# Changing a minibinder, candidate by candidate

The target is a protein of unannotated function from an Actinomycetota bacterium.

Target sequence: MLKNSRGSIVNMSSVNGLVSEPFLSVYSASKGAIVMLTRGIALDYAKLGIRCNAICPGWVDTPINHAHAKMLGGLDHVYSTISSFQPIGRPGSSREIAHLVLFLASDESSFMTGSIVSADGGMTAQ

Starting binder: SDFVIIQFIDSDDPDVSQELFKEIAAGMIDVLASRADDDSEYDVVVDDDGNIYIYVDGKVYVITP

Backbone model:
């Protein structure tokens, strides 16, 4: 058994790699490419004990998304309507995404490879 | 020991994507620190290309912009 060939690759995609949105066609194309790259790397490296998975975050509360909120009517508007596009009813946090990254990086996810994991408060389940 | 690579595979210019990258990396450091014993060794190094290396008790997490 190859004990020292193990590794984990976690690629950061987006909910927009799974579903597009108005005015985000190029962005969505780039995030969709990460989804398929993840699957390809997973297949190519599975026999070497290297796993490859992707995360598709939803709307996460970061300084960057505060700047983008003006395209969506401002930060107050996004927060006031967030349950209409993110059923959990709030933004995610960077720490919540970090927990998922670390899970996928750890041996606790040893049977996961080629997985595209949404972390989006239910956004893409509807 | 095994290693971990986290890839953002995105524009690495000084715009919006860089801030998310840094926030998630900081969250990872915070979570790893909360799981560690007081005697745990870890270090964080950033290279000239913006890659972040988190060393925790002999394991390395490489986070690329």
């Amino acid at each position: 058994m190859l004990k020292n060939s193990r590794g984990s690759i976690v690629n950061m995609s987006s909910v927009n790699g799974l579903v597009s949105e108005p005015f985000l066609s190029v962005y969505s194309a780039s995030k969709g490419a990460i989804v398929m790259l993840t699957r390809g790397i997973a297949l190519d490296y599975a026999k070497l004990g290297i796993r490859c998975n992707a995360i598709c975050p939803g709307w996460v509360d970061t300084p960057i998304n505060h700047a983008h909120a003006k395209m969506l009517g401002g930060l107050d508007h996004v927060y006031s309507t967030i349950s209409s596009f993110q059923p959990i009813g709030r933004p995610g946090s960077s720490r919540e995404i970090a927990h998922l990254v670390l899970f996928l990086a750890s041996d606790e996810s040893s049977f996961m490879t080629g997985s595209i994991v949404s972390a989006d408060g239910g956004m893409t389940a509807q | 020991s095994d290693f971990v690579i986290i890839q953002f595979i995105d524009s690495d210019d000084p715009d919006v994507s860089q801030e998310l990258f840094k926030e998630i990396a900081a969250g990872m450091i915070d979570v790893l620190a909360s799981r560690a014993d007081d005697d745990s060794e870890y270090d964080v190094v950033v290279d000239d290309d913006g890659n972040i290396y988190i060393y925790v008790d002999g394991k390395v997490y490489v986070i690329t912009p």

All structures and binding outcomes here are predictions, untested by experiment.

## Candidate 1

How do p.Asp2Glu, p.Leu32Gln and p.Tyr61Phe rate as changes to the starting binder, our first template?

Result: Very harmful, the prediction says. No reliable pose emerges. Binder Leu32 and Tyr61 originally rest against target Leu102, a hydrophobic partner that polar glutamine may suit poorly.

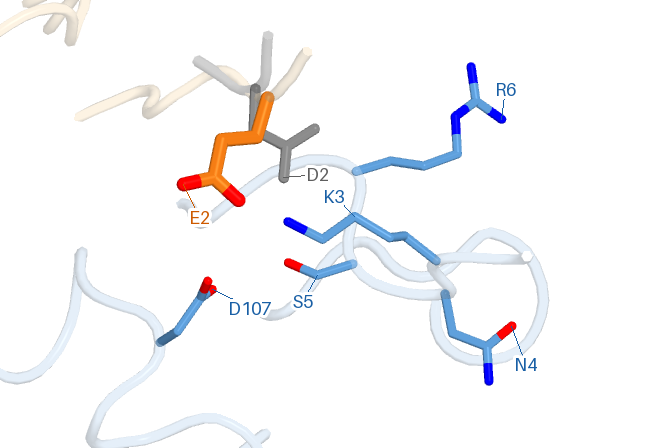
p.Asp2Glu near target Arg6, with old side chains gray, new ones orange and target residues blue. These views use one predicted model apiece and draw its polar contacts as dashes; the discussion ignores those that don't recur across predictions.

## Candidate 2

Are p.Val4Asn, p.Ile9Val and p.Ser17Gln expected to increase affinity?

Result: No; a decrease is expected. The pose is uncertain, but making Val4 polar and shortening Ile9 could weaken their respective packing against target Ala105 and Ile34.

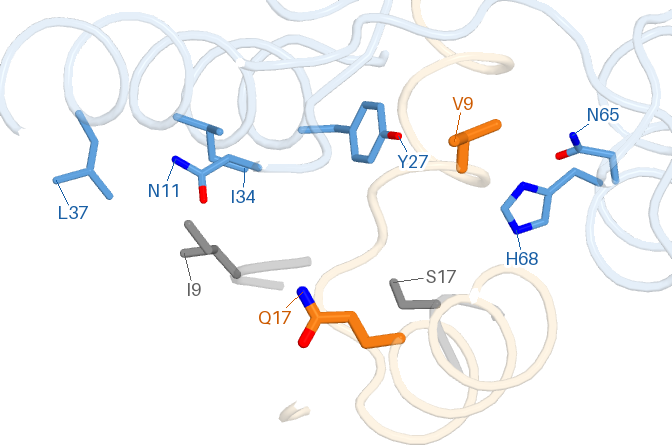
p.Ile9Val and p.Ser17Gln, overlaid on the template's pose, near target Tyr27 and Ile34.

## Candidate 3

With p.Asp15Val, p.Leu32Phe and p.Lys59Arg, is the template's binding retained, exceeded or missed?

Result: Predicted binding falls short. Phe32 still meets target Leu102, Arg59 gains a salt bridge to target Asp107, and position 15 stays unengaged. These contacts leave the decline unexplained.

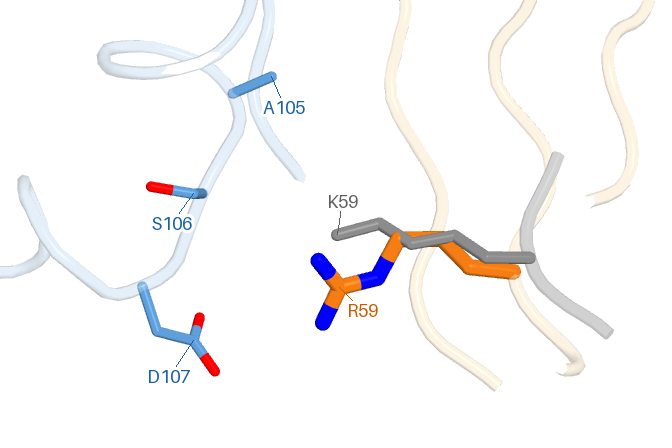
p.Lys59Arg beside target Asp107.

## Candidate 4

Do p.Glu19Asp and p.Val31Ile make a weaker binder?

Result: Stronger, in fact, as modelled. In the binder's helix, the shorter Asp19 adds hydrogen bonds to target Thr62 and the Ile64 backbone. The larger Ile31 reaches target Ala98 while keeping Arg95, His99 and Leu102. Either could improve the fit, and both enter the template.

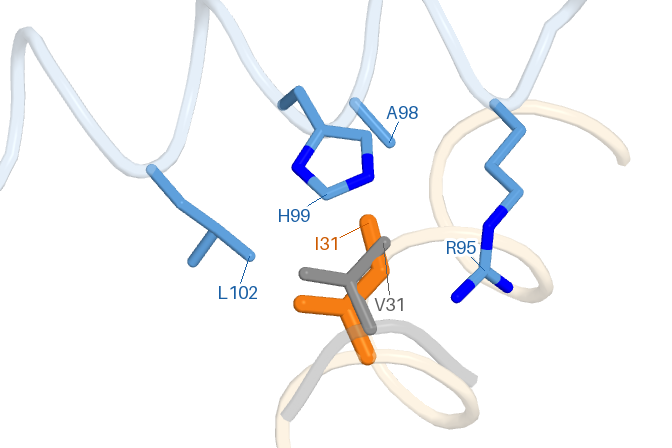
p.Val31Ile against target Arg95, Ala98, His99 and Leu102.

## Candidate 5

How do p.Ser11Asn and p.Leu32Gln rate for binding?

Result: Most likely very harmful, by prediction. Position 11 loses only a glancing touch with target Ser30. Gln32 still meets target Leu102, but covering a hydrocarbon with an amide is plausibly costly.

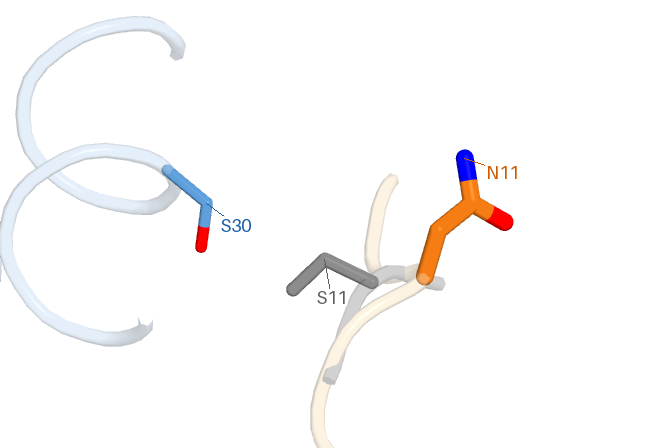
p.Ser11Asn near target Ser30.

## Candidate 6

Should p.Val4Ile, p.Ile6Leu and p.Arg35Lys raise affinity?

Result: No; a drop is predicted. On the binder's first strand, Ile4 keeps target Ala105, and Leu6 adds target Val10 to its Val101 contact. Binder Phe3 loses target Arg6, however, and position 35 its faint contacts. Shape may matter here as well as hydrophobicity.

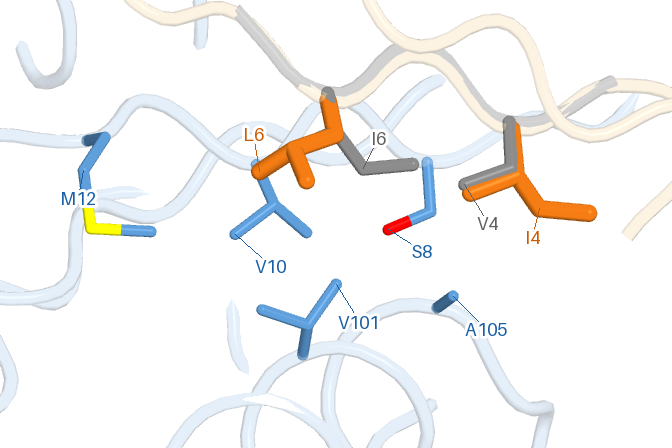
p.Ile6Leu and p.Val4Ile by target Val10, Val101 and Ala105.

## Candidate 7

Where do p.Phe3Val, p.Asp12Asn, p.Met28Leu and p.Asp30Arg leave binding relative to the template?

Result: Short of it, as computed. Val3 gives up the ring's packing on target Arg6, Gly7 and Ile50, and Asn12 lets go of target Val26 and Tyr27. Leu28 keeps its partners. Arg30 replaces a salt bridge to target Arg95 with likely repulsion.

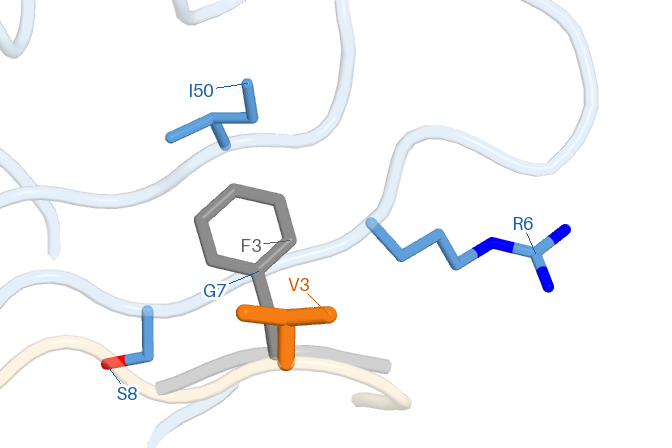
p.Phe3Val near target Arg6, Gly7 and Ile50.

## Candidate 8

Is the binder weaker with p.Phe3Trp, p.Gln7Asn and p.Gly27Glu?

Result: No, it is predicted to be stronger. Trp3's broader ring adds target Leu2, Ser5 and Ile9, with a hydrogen bond to Ser5. Asn7 preserves the hydrogen bond to target Asn11. Glu27 supplies a side chain that packs against target Ser94 and forms a salt bridge with Arg95. All three are carried forward, their separate contributions unknown.

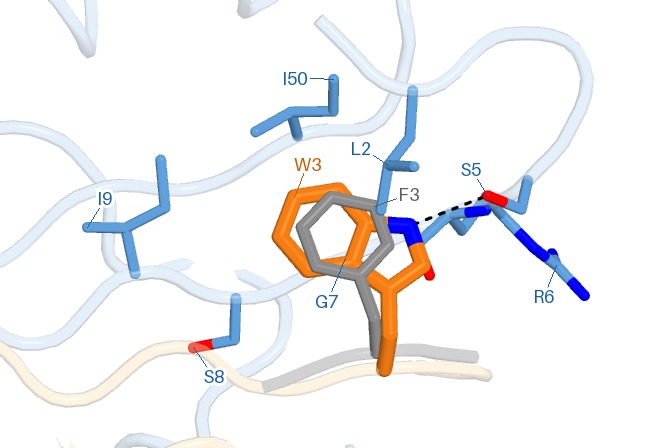
p.Phe3Trp among target Leu2, Ser5, Arg6, Ile9 and Ile50.

## Candidate 9

What rating do p.Asp2Trp, p.Val4Phe and p.Ile9Tyr earn?

Result: Very harmful to predicted binding. The pose shifts, perhaps to accommodate three bulky rings. Trp2 loses the backbone hydrogen bond to target Arg6, and Tyr9 the one to target Lys31.

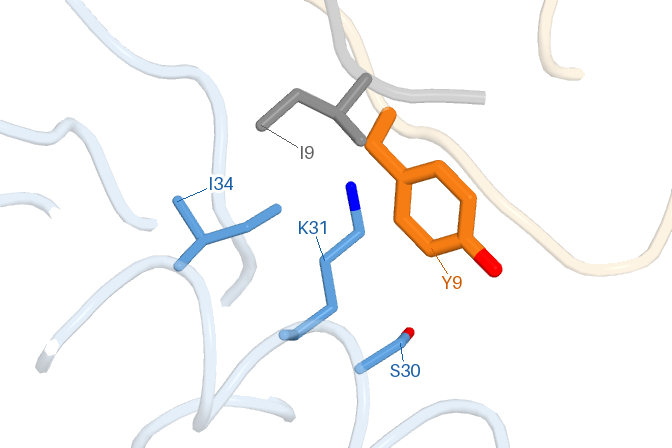
p.Ile9Tyr near target Lys31 and Ile34.

## Candidate 10

Are p.Val4Asp and p.Lys59Arg expected to increase affinity?

Result: No; a large decrease is expected. Asp4 puts a charge against nonpolar target Ala105, probably a poor match. Arg59 trades a hydrogen bond to that residue's backbone for a salt bridge with target Asp107. The pose moves, and binder Ser1 detaches.

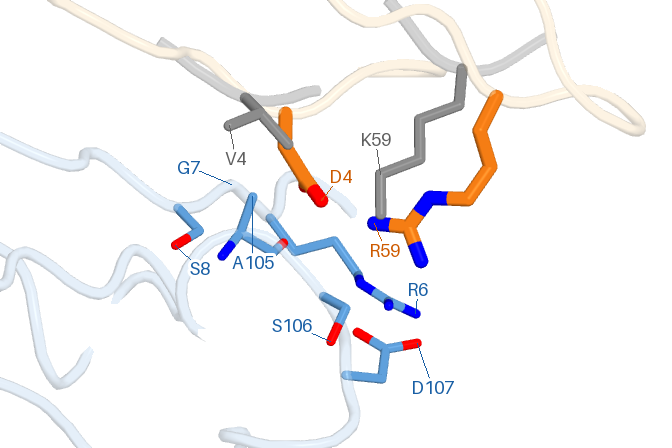
p.Val4Asp and p.Lys59Arg by target Ala105 and Asp107.

## Candidate 11

Does a variant with p.Ile9Pro, p.Asp15Ala, p.Ile24Val and p.Ser34Glu retain, exceed or fall short of the template's binding?

Result: It exceeds it in the prediction. Pro9 keeps target Lys31 and Ile34 and may stiffen its loop, while Ala15 makes no lasting contact. Val24 drops target Ser94 but keeps Ile97 and Ala98. Glu34 takes over binder Asp30's salt bridge to target Arg95. No single cause stands out, and all four join the template.

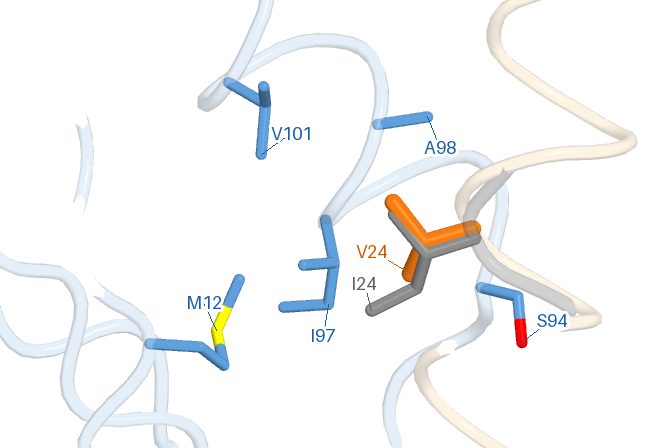
p.Ile24Val beside target Ile97 and Ala98.

## Candidate 12

Would p.Val4Met, p.Asp12Leu, p.Leu20Val and p.Glu27Tyr weaken the binder?

Result: Yes, greatly, as modelled. Val20 appears too short to reach target Met12 and Val60, and uncharged Tyr27 cannot keep the salt bridge to target Arg95. Met4 loses target Ser8, although Leu12 gains target Tyr27.

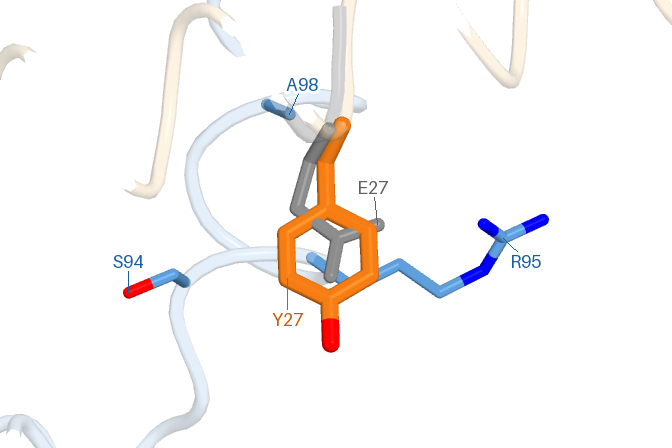
p.Glu27Tyr against target Ser94 and Arg95.

## Candidate 13

How do p.Asp2Glu, p.Asp12Glu, p.Asp13Val and p.Ile31Met rate?

Result: Harmful, by prediction. Glu2 loses target Ser5 and the backbone hydrogen bond to Arg6. Positions 12, 13 and 31 see no change in partners, but binder Met28 loses target Ala98 and binder Tyr61 loses Leu102, suggesting looser packing around Met31.

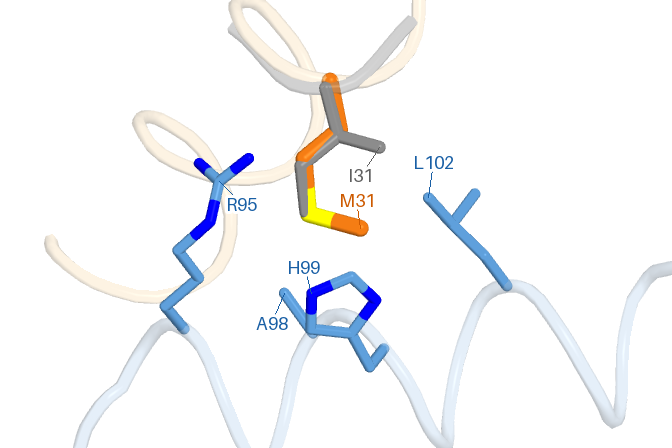
p.Ile31Met against target Arg95, Ala98, His99 and Leu102.

## Candidate 14

Should affinity rise with p.Ile6Tyr, p.Asp10Trp and p.Met28Ile?

Result: No; it is expected to fall. Tyr6 leaves target Val101 and the strand pairing slips by one residue, perhaps because the ring does not fit. Trp10 forfeits a salt bridge to target Lys31, while Ile28 keeps its partners.

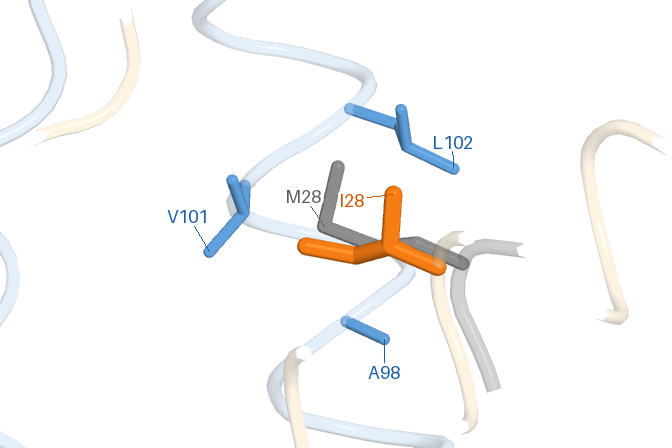
p.Met28Ile beside target Ala98, Val101 and Leu102.

## Candidate 15

Do p.Ile6Met and p.Glu27Met preserve the template's binding?

Result: Computed binding falls far short. Met6 keeps target Val101 but loses Val10. Met27 packs where glutamate did, yet cannot pair with the charge of target Arg95. As with tyrosine, packing alone seems a poor substitute.

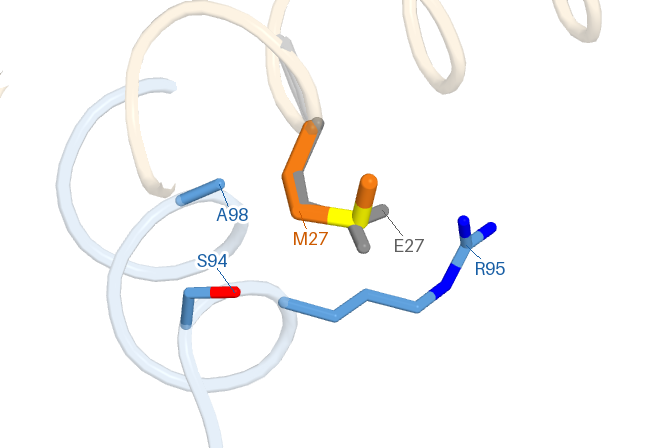
p.Glu27Met by target Ser94 and Arg95.

## Candidate 16

Do p.Val4Ser, p.Asp13Met, p.Ser17Arg and p.Asp19Leu make a weaker binder?

Result: Yes, much weaker in the prediction. The binder adopts a different pose, with Met13 and Arg17 reaching target Tyr27. That apparently cannot offset Ser4 leaving target Ser8 and Ala105, and Leu19 losing the hydrogen bond to target Ile64's backbone.

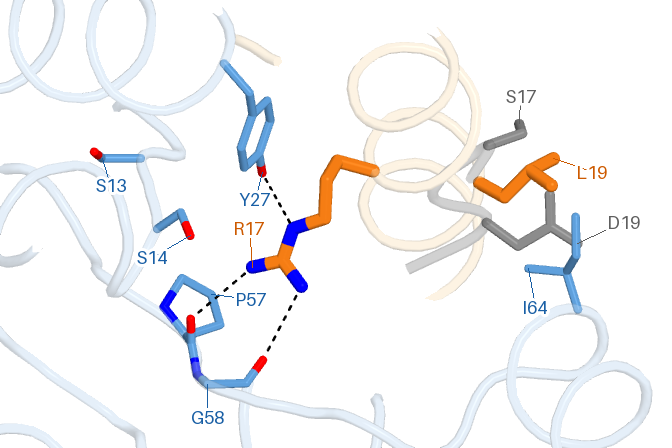
p.Ser17Arg and p.Asp19Leu near target Tyr27 and Ile64, with the old binder overlaid on the new pose.

## Candidate 17

How do p.Phe8Tyr, p.Met28Tyr and p.Glu34Val rate for binding?

Result: Very harmful, as computed. The binder has no dependable placement. Tyr8 may bring an unwelcome hydroxyl toward target Met12, Tyr28 may crowd target Ala98, Val101 and Leu102, and Val34 cannot form the salt bridge with target Arg95.

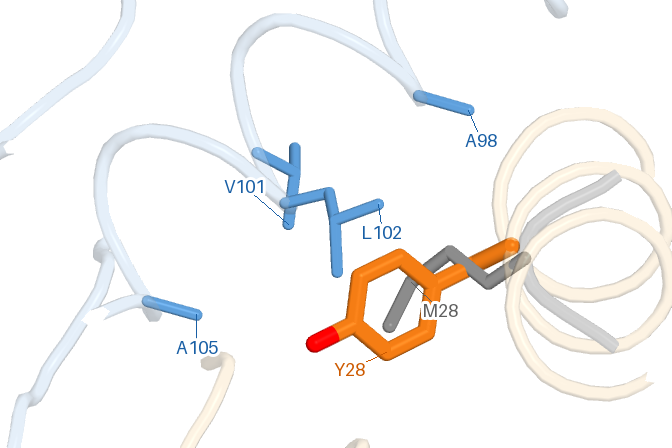
p.Met28Tyr near target Ala98, Val101 and Leu102.

## Candidate 18

Are p.Phe8Leu, p.Asp19Glu, p.Glu23Ala and p.Glu34Leu expected to increase affinity?

Result: No; a steep decrease is expected. Leu8 still meets target Met12, but Glu19 loses the hydrogen bond to target Ile64, Ala23 no longer reaches target Pro63, and Leu34 surrenders the salt bridge to target Arg95. These losses along the binder's helix probably add up.

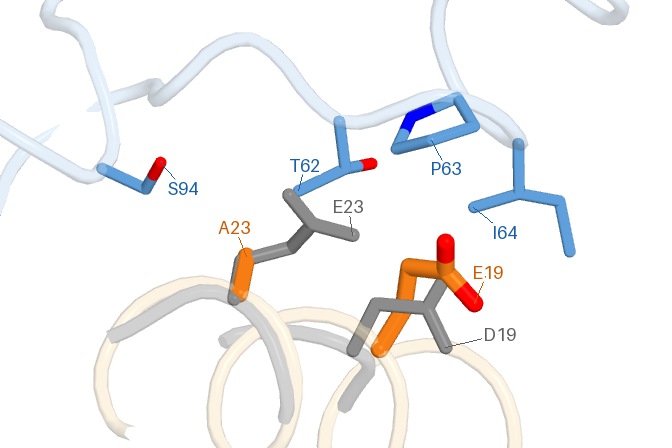
p.Asp19Glu and p.Glu23Ala by target Thr62, Pro63 and Ile64.

## Candidate 19

With p.Ile5Thr, p.Leu20Tyr, p.Leu32Ile and p.Lys59Arg, how does binding compare with the template's?

Result: It is predicted to fall far short. Thr5, Tyr20 and Ile32 keep their partners, but Arg59 loses the hydrogen bond to target Ala105. Hydrogen bonds from binder Trp3 and Asp19 also disappear, hinting at a disturbed fit.

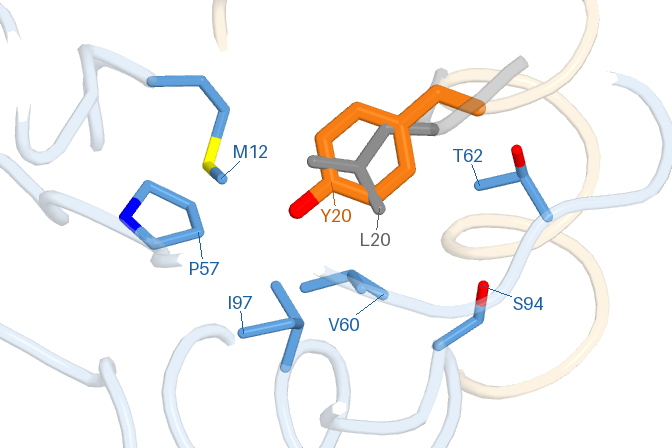
p.Leu20Tyr beside target Met12 and Val60.

## What the predictions favor

Candidate 11, which includes the changes from candidates 4 and 8, is the best design. Its interface is modelled with confidence, and its predicted binding is far better than the starting binder's.

Final binder: SDWVIINFPDSDDPAVSQDLFKEVAAEMIDILAERADDDSEYDVVVDDDGNIYIYVDGKVYVITP

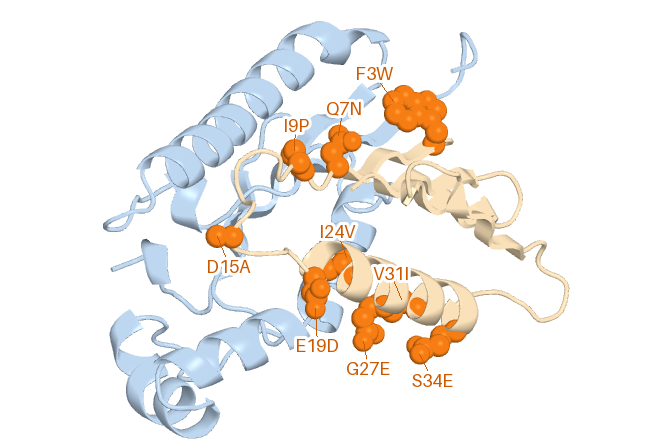
The final complex, with the target pale blue, the binder pale orange and changed side chains as orange spheres.

Because changes always come in groups, these preferences are inferences. The predictions favor a binder strand whose residues 3, 5 and 7 pair with the target backbone from Arg6 to Met12. It carries a large aromatic at 3, valine at 4 against target Ala105, and isoleucine at 6 against target Val10 and Val101. In the following loop, Phe8 covers target Met12, compact Pro9 meets target Ile34, and Asp10 pairs with target Lys31.

On the binder's helix, they favor aliphatic side chains: Leu20 against target Met12 and Val60, and Val24, Met28, Ile31 and Leu32 along the target helix from Ile97 to Leu102. Short, acidic Asp19 hydrogen-bonds to target Ile64's backbone, while Glu27 and Glu34 complement target Arg95.

The predictions discourage polar residues at binder positions 4 and 32, bulky rings at 4, 6, 9 and 28, arginine at 59, and lost acids or added positive charge near target Arg95. A new contact is no guarantee of improvement, especially when existing hydrogen bonds or strand pairing give way.